# Nanobody substitutions against a bacterial SPOR domain-containing protein

The starting nanobody covered a surface of strands, loops and a short helical stretch on a bacterial SPOR domain-containing protein, where hydrophobic side chains lay among charged ones. All structures and effects on binding described here came from a prediction model, and none was measured.

Target sequence: MPDAVKSRYVIQLERPGERVDMEFVRALLGGTGVELDAEYGPVPVNPGLGRFVVRGFASPEARALAERIPGIKFFADARQQPVD

Starting nanobody: QVQLVESGGGSVQAGGSLRLSCAASGNISNIVLMGWFRQGPGKEREGVASILLDVGLKYYTDSVKGRFTISQDNAKNTIYLQMNSLKPEDTAMYFCAGVDKSYGRRSRGGEIDYWGRGTQVTVSS

Modelled complex:
């Protein structure tokens, strides 16, 4: 059915005061249906604010469930190059 | 076997500008984040700006927002930090940092995998 299509995302987590490792991310996103890229561990984009990114695949339904979690944002996982 | 080499540091009066460069070389195909940290006198090293290389998402610490701009030149494997409206509190050793996705399986997520040796920025009043 149409809801089986999964897209690839950059998934940003902002969790101040938390120790963000991959075990934490799996626990936080467990049950949403997001399929995490286990080889792409939490990347510290702004560790002073507790902001990290991971990568994964999600159907629209999985994304919607995950976006209800505080501090979660999804960005398209499309390469952004300098534009000229 | 990743090497990060900073350049562009120096001395400038308050209100001035500097542009830092960090060139990455070696086995860099798995580097997914590059950024800048700084350490001022008597202070802990703090993150300044970073860029997620494949999608171009940029992040800044609050004290530099609107004054500093991080950018990348993928052809040269180089990131830049344009620093405008410099203040004496920006005085610090500035370090380039890199994160390799192949190390992301470690139980301690969020570690910086590679550091440059730093370039000094000094802002006089």
């Amino acid at each position: 059915m149409p809801d089986a299509v999964k897209s690839r995302y950059v998934i940003q987590l902002e969790r101040p005061g938390e120790r963000v490792d991959m075990e934490f991310v799996r626990a936080l996103l467990g049950g949403t249906g997001v399929e995490l890229d286990a080889e792409y561990g939490p990347v510290p984009v702004n560790p002073g604010l507790g902001r990290f990114v991971v990568r994964g695949f999600a159907s629209p339904e999985a994304r919607a469930l995950a976006e209800r979690i505080p501090g979660i944002k999804f960005f398209a996982d499309a390469r952004q190059q300098p534009v000229d | 076997q990743v090497q990060l080499v900073e350049s562009g540091g120096g001395s400038v009066q308050a209100g001035g500008s500097l542009r830092l460069s960090c060139a990455a070389s070696g086995n860099i195909s798995n580097i997914v984040l590059m950024g800048w940290f700084r350490q001022g006198p008597g202070k802990e090293r703090e993150g300044v700006a970073s860029i997620l290389l494949d999608v171009g998402l940029k992040y800044y610490t609050d004290s530099v927002k609107g004054r500093f701009t991080i950018s990348q030149d993928n052809a040269k494997n180089t990131i830049y930090l344009q620093m405008n409206s410099l203040k004496p509190e920006d005085t610090a050793m500035y370090f380039c940092a890199g994160v390799d996705k192949s190390y992301g399986r470690r139980s301690r997520g969020g570690e910086i995998d590679y550091w440059g040796r730093g370039t000094q920025v000094t802002v006089s009043s």

Numbering runs sequentially along each chain, without an antibody numbering scheme. Residues belong to the binder unless identified as the target's. Each variant was compared with the parent sequence, the best design up to that point.

## 1. Positions 55, 57 and 105

The variant p.Val55Lys + p.Leu57Asn + p.Arg105Gly was a far poorer predicted binder, with no reliable placement on the target. In CDR2, Val55 had rested on target Val10, Asp77 and Ala78, and Leu57 on target Val10 and Phe75. Arg105 in CDR3 had formed a salt bridge with target Glu39. Polar replacements probably suited the hydrophobic patch poorly, although losing the salt bridge may also have mattered.

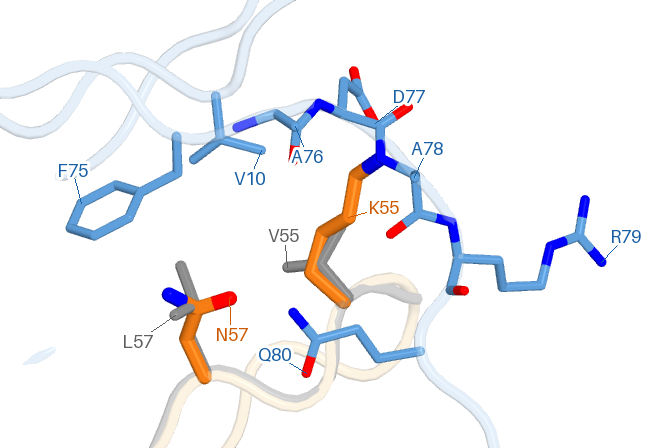
p.Val55Lys + p.Leu57Asn overlaid on the parent pose near target Val10, Phe75 and Ala78, with old side chains gray, new ones orange and target residues blue. Each close-up shows one of several predicted models, with close polar atoms joined by dashes; the text goes by what most predictions agree on, which may be fewer bonds.

## 2. Positions 33 and 52

The calculation strongly disfavored p.Leu33Ile + p.Leu52Ser and gave no dependable complex. Leu33 in CDR1 had lain against target Val43 and Val45, and Leu52 in CDR2 against target Val53. Isoleucine kept the hydrophobic character, so the small, polar serine was the likelier cause.

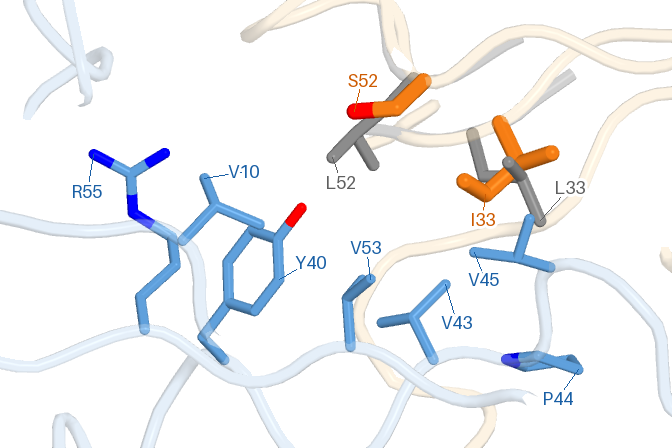
p.Leu33Ile + p.Leu52Ser near target Val43, Val45 and Val53.

## 3. Positions 33, 59 and 108

The combination p.Leu33Val + p.Tyr59Gln + p.Arg108Phe was predicted to improve binding and became the parent sequence. The shorter Val33 kept target Val43 but lost target Val45. In CDR2, Gln59 preserved the tyrosine's packing on target Val45 and Arg51, while its hydrogen bond went to target Arg51 instead of target Gln12. In CDR3, Phe108 lay against target Arg19, replacing an arginine that had probably been repelled there. Framework Phe37 also reached target Pro47. The credit could not be divided among the substitutions.

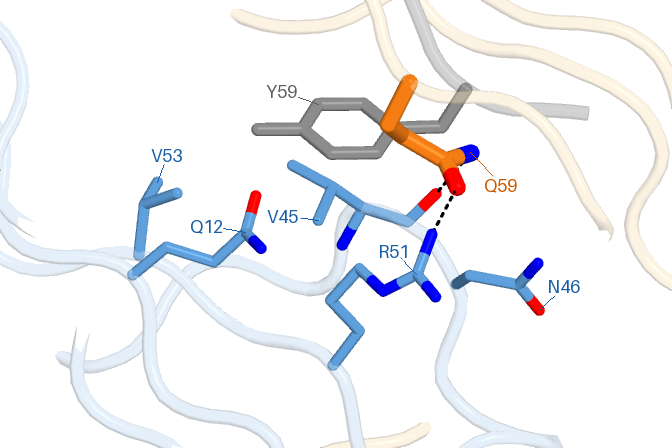
p.Tyr59Gln near target Gln12, Val45 and Arg51.

## 4. Positions 109 and 110

With p.Gly109Arg + p.Gly110Tyr, the design ranked much worse. Gly109 in CDR3 had made a backbone hydrogen bond with target Val20, whereas Arg109 found no steady partner. Gly110 had only grazed target Pro44, Pro47 and Phe52. Tyr110 leaned on target Phe52 and hydrogen-bonded to the backbone of target Val20. Replacing adjacent glycines together may have restricted the loop.

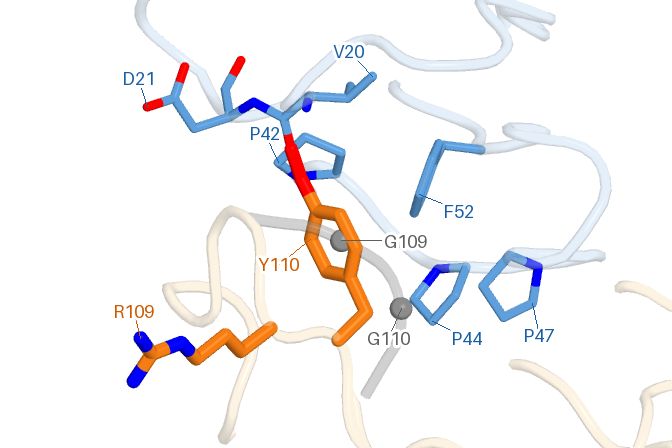
p.Gly109Arg + p.Gly110Tyr near target Val20, Pro44 and Phe52.

## 5. Positions 54, 59 and 107

The variant p.Asp54Asn + p.Gln59Tyr + p.Ser107Ile was predicted to impair binding severely, and its placement was uncertain. Asp54 in CDR2 had sat near the like-charged target Asp77 but formed a salt bridge with target Arg55, which neutral asparagine could not do. Reverting position 59 removed the glutamine that had bonded to target Arg51. Ser107 had only brushed target Arg19, making the other substitutions more plausible causes.

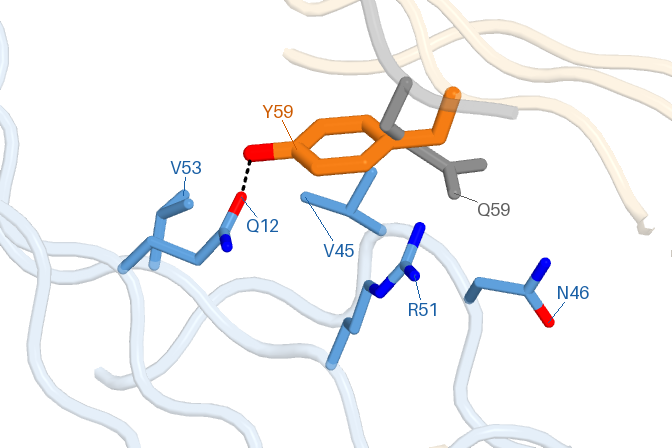
p.Gln59Tyr near target Gln12, Val45 and Arg51.

## 6. Positions 99, 107 and 110

The CDR3 variant p.Val99Arg + p.Ser107Val + p.Gly110Ala ranked far worse and yielded no trustworthy pose. Val99 had fitted against target Val43 and Pro44, a nonpolar spot likely to be inhospitable to a long, charged arginine. Ser107 and Gly110 had made only marginal contact, though replacing them could have altered the loop.

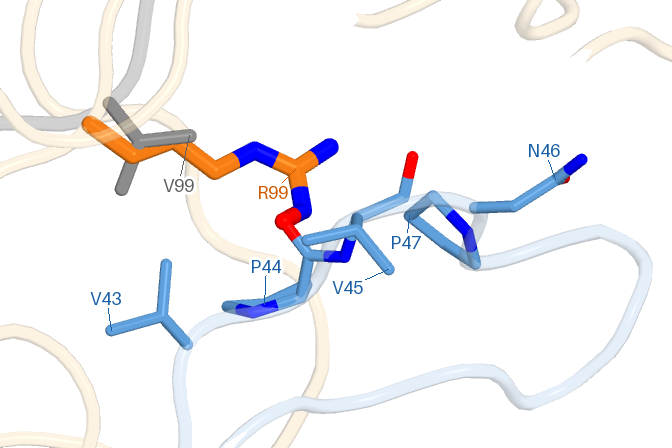
p.Val99Arg near target Val43 and Pro44.

## 7. Positions 52 and 108

The pair p.Leu52Val + p.Phe108Tyr was a poorer predicted binder. Leu52 had packed against target Val10 and Val53, while valine merely skimmed target Tyr40, Val45, Val53 and Arg55. Tyr108 stayed on target Arg19, as phenylalanine had, and Val32 gained contact with target Tyr40. The shorter reach at position 52 seemed the best explanation.

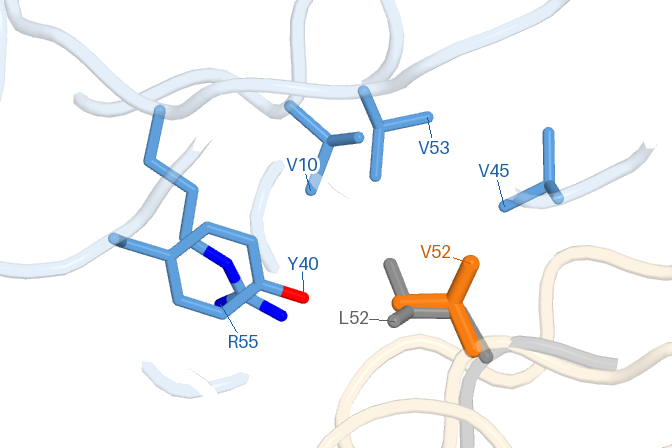
p.Leu52Val near target Val10, Val45 and Val53.

## 8. Positions 33 and 109

Combining p.Val33Thr + p.Gly109Ile was predicted to be very harmful, leaving the binding arrangement unresolved. Threonine put a hydroxyl where Val33 had met target Val43. The branched isoleucine may have disturbed the backbone hydrogen bond between Gly109 and target Val20.

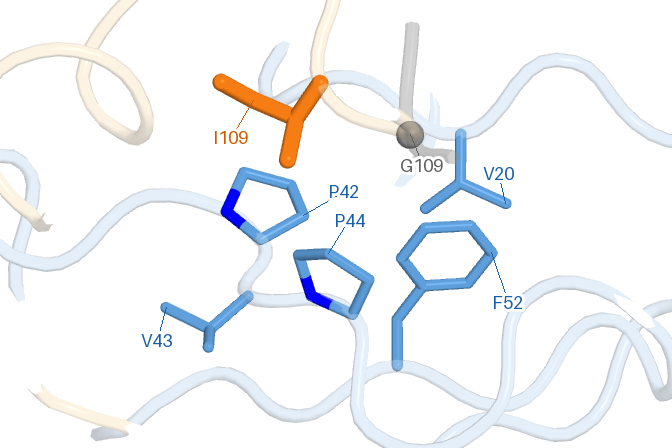
p.Gly109Ile near target Val20, Pro42 and Phe52.

## 9. Positions 50, 57 and 108

The variant p.Ser50Arg + p.Leu57Phe + p.Phe108Ser was heavily disfavored by the calculation, which could not place it reliably. Ser50 in CDR2 had hydrogen-bonded to the backbone of target Val45, a close approach that probably left little room for arginine. The other substitutions enlarged the side chain facing target Phe75 and removed the ring from target Arg19.

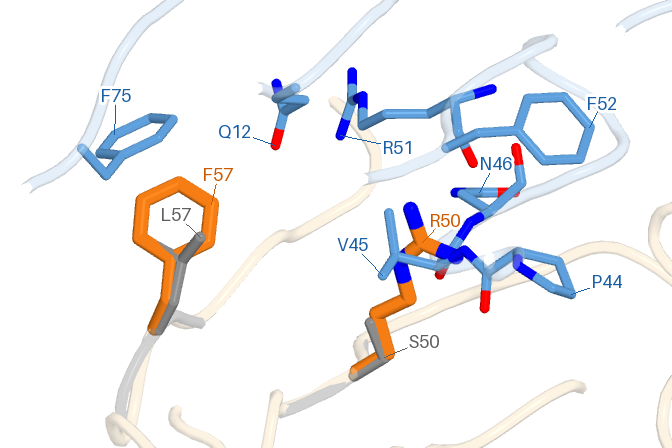
p.Ser50Arg + p.Leu57Phe overlaid on the parent pose near target Val45, Arg51 and Phe75.

## 10. Positions 110 and 113

The variant p.Gly110Tyr + p.Asp113Arg was a better predicted binder and was carried forward as the parent sequence. Where glycine had made only glancing contact, Tyr110 lay on target Gly41 and Val43 and formed a backbone hydrogen bond with target Pro42. Ile112 replaced Phe37 against target Pro47. Position 113 had no steady target contact before or after, though an indirect effect remained possible. The same tyrosine had occupied a different site in variant 4, suggesting that its role depended on the rest of CDR3.

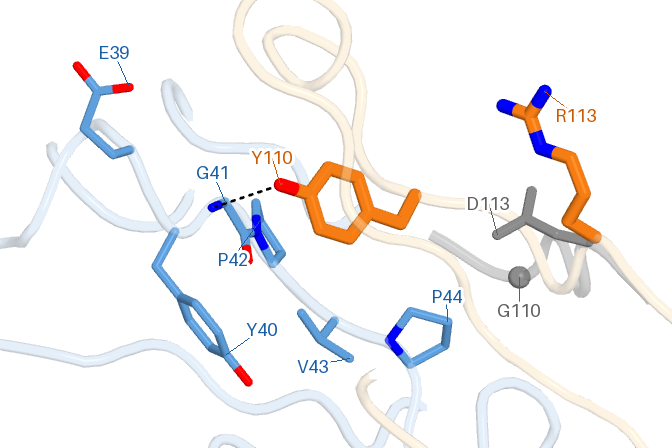
p.Gly110Tyr + p.Asp113Arg near target Gly41, Pro42 and Val43, with the previous binder overlaid on the new pose.

## 11. Positions 52, 56 and 110

For p.Leu52Val + p.Gly56Ile + p.Tyr110Lys, the ranking was much worse and the pose shifted. Val52 again made only light contact. Ile56 reached target Ala78 but lacked the glycine's backbone hydrogen bond to target Gln80, and Lys110 kept none of the tyrosine's contacts. Framework Tyr60 lost its backbone hydrogen bond to target Arg51, and Ile112 left target Pro47. New contacts from Val32, Val55 and Lys101 apparently did not compensate.

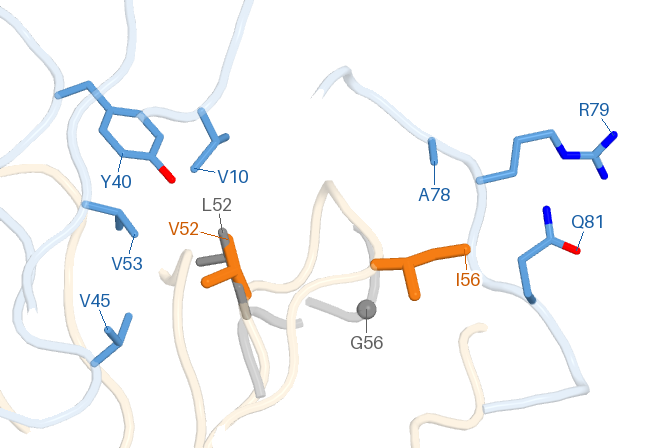
p.Leu52Val + p.Gly56Ile near target Val10, Val53 and Ala78.

## 12. Positions 108 and 110

The reversions p.Phe108Arg + p.Tyr110Gly were predicted to impair binding greatly. Neither restored residue held a steady target contact, and the Tyr60 and Ile112 interactions disappeared, although Lys101 gained target Tyr40. Phe108 had by then only skirted target Arg19, Val20 and Asp21, so losing the tyrosine's packing was probably the larger cost.

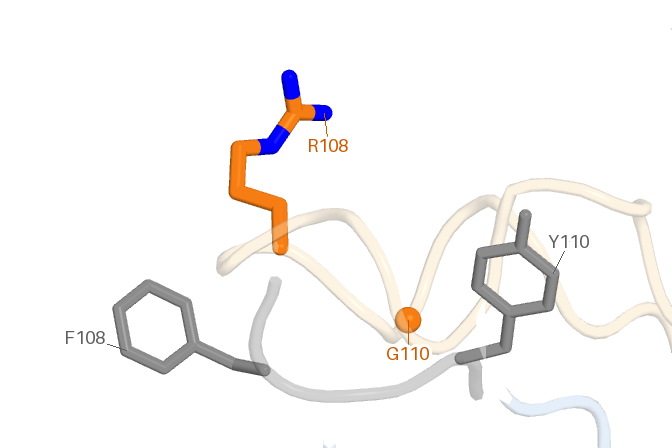
p.Phe108Arg + p.Tyr110Gly with the previous binder overlaid on the new pose and no target residue near enough to draw.

## 13. Positions 50 and 109

The pair p.Ser50Ile + p.Gly109Lys was a much poorer predicted binder, without a credible pose. Isoleucine added bulk and removed the hydroxyl that had bonded to the backbone of target Val45. Gly109 had hardly reached target Pro42 in this parent sequence, which pointed tentatively to position 50.

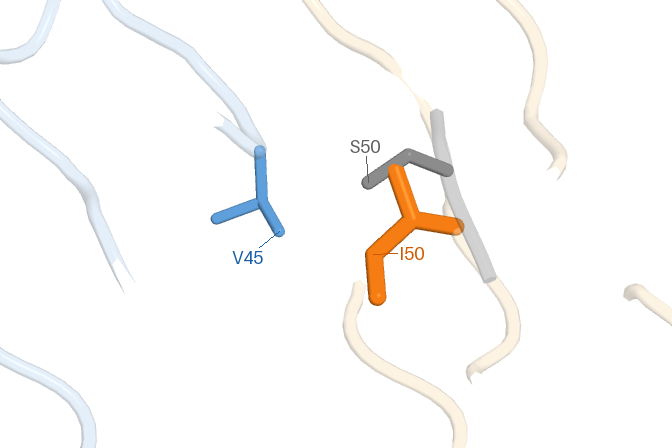
p.Ser50Ile beside target Val45.

## 14. Positions 52, 54 and 112

The variant p.Leu52Phe + p.Asp54Glu + p.Ile112Trp ranked far worse, and no well-defined complex emerged. Each substitution enlarged an engaged residue: Leu52 on target Val10 and Val53, Asp54 paired with target Arg55, and Ile112 on target Pro47. Charge and hydrophobic character were retained, so poor fit was a plausible cause.

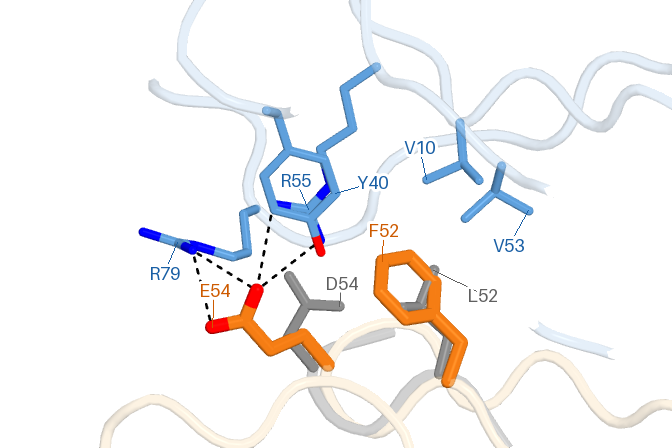
p.Leu52Phe + p.Asp54Glu near target Val10, Val53 and Arg55.

## 15. Positions 57 and 103

The calculation strongly disfavored p.Leu57Phe + p.Tyr103Trp. Phe57 retained the leucine's contact with target Phe75 and added target Val10, while CDR3 position 103 had no steady partner with either ring. Phe37 regained target Pro47, Val55 reached target Arg55 and Arg79, and Asp54 no longer lay close to target Asp77. These seemingly helpful changes did not explain the result.

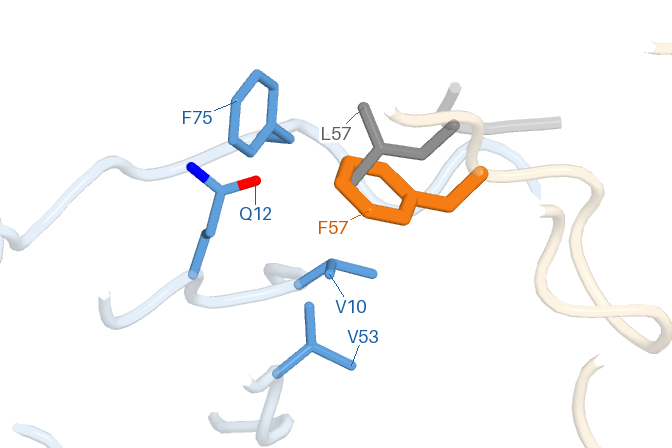
p.Leu57Phe near target Val10 and Phe75.

## 16. Positions 31 and 109

The pair p.Ile31Val + p.Gly109Arg was predicted to be helpful and replaced the parent sequence. The contacts offered no explanation: position 31 in CDR1 had no steady partner before or after, and Arg109 lost the glycine's slight touch on target Pro42. Unlike in variant 4, this parent had no hydrogen bond from Gly109 to lose, which may have made arginine easier to accommodate.

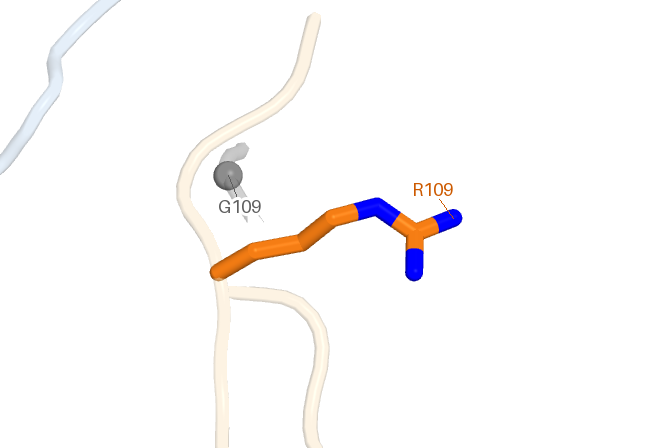
p.Gly109Arg with the previous binder overlaid on the new pose and no target residue within drawing range.

## The best design and the target's preferences

Variant 16 was the best overall, ranking far better than the start with a confidently predicted interface. It carried p.Ile31Val + p.Leu33Val + p.Tyr59Gln + p.Arg108Phe + p.Gly109Arg + p.Gly110Tyr + p.Asp113Arg.

Final nanobody: QVQLVESGGGSVQAGGSLRLSCAASGNISNVVVMGWFRQGPGKEREGVASILLDVGLKQYTDSVKGRFTISQDNAKNTIYLQMNSLKPEDTAMYFCAGVDKSYGRRSFRYEIRYWGRGTQVTVSS

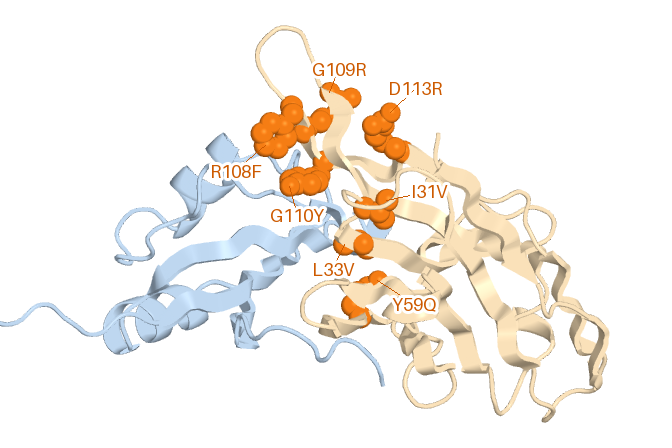
The final complex, with the target pale blue, the binder pale orange and side chains differing from the start as orange spheres.

Because substitutions were always combined, preferences at individual positions remained inferences. In CDR2, the predictions favored aliphatic side chains on the hydrophobic patch: Leu52 on target Val10 and Val53, Val55 on target Ala78, and Leu57 on target Phe75. They also favored well-sized polar partners: Ser50 for the backbone of target Val45, Asp54 for target Arg55, and Gln59 for target Val45 and Arg51, supported by the backbone of Tyr60.

Along the target's stretch from Gly41 to Pro47, the predictions favored nonpolar or aromatic cover: Val32 on target Val43, Val99 on target Pro44, Tyr110 across target Gly41 to Val43, and Ile112 on target Pro47. They disfavored variants with bulk at position 50, a shorter or aromatic residue at 52, a neutral or longer one at 54, a polar or aromatic one at 57, a positive charge at 55 or 99, or removal of Tyr110 once it was in place.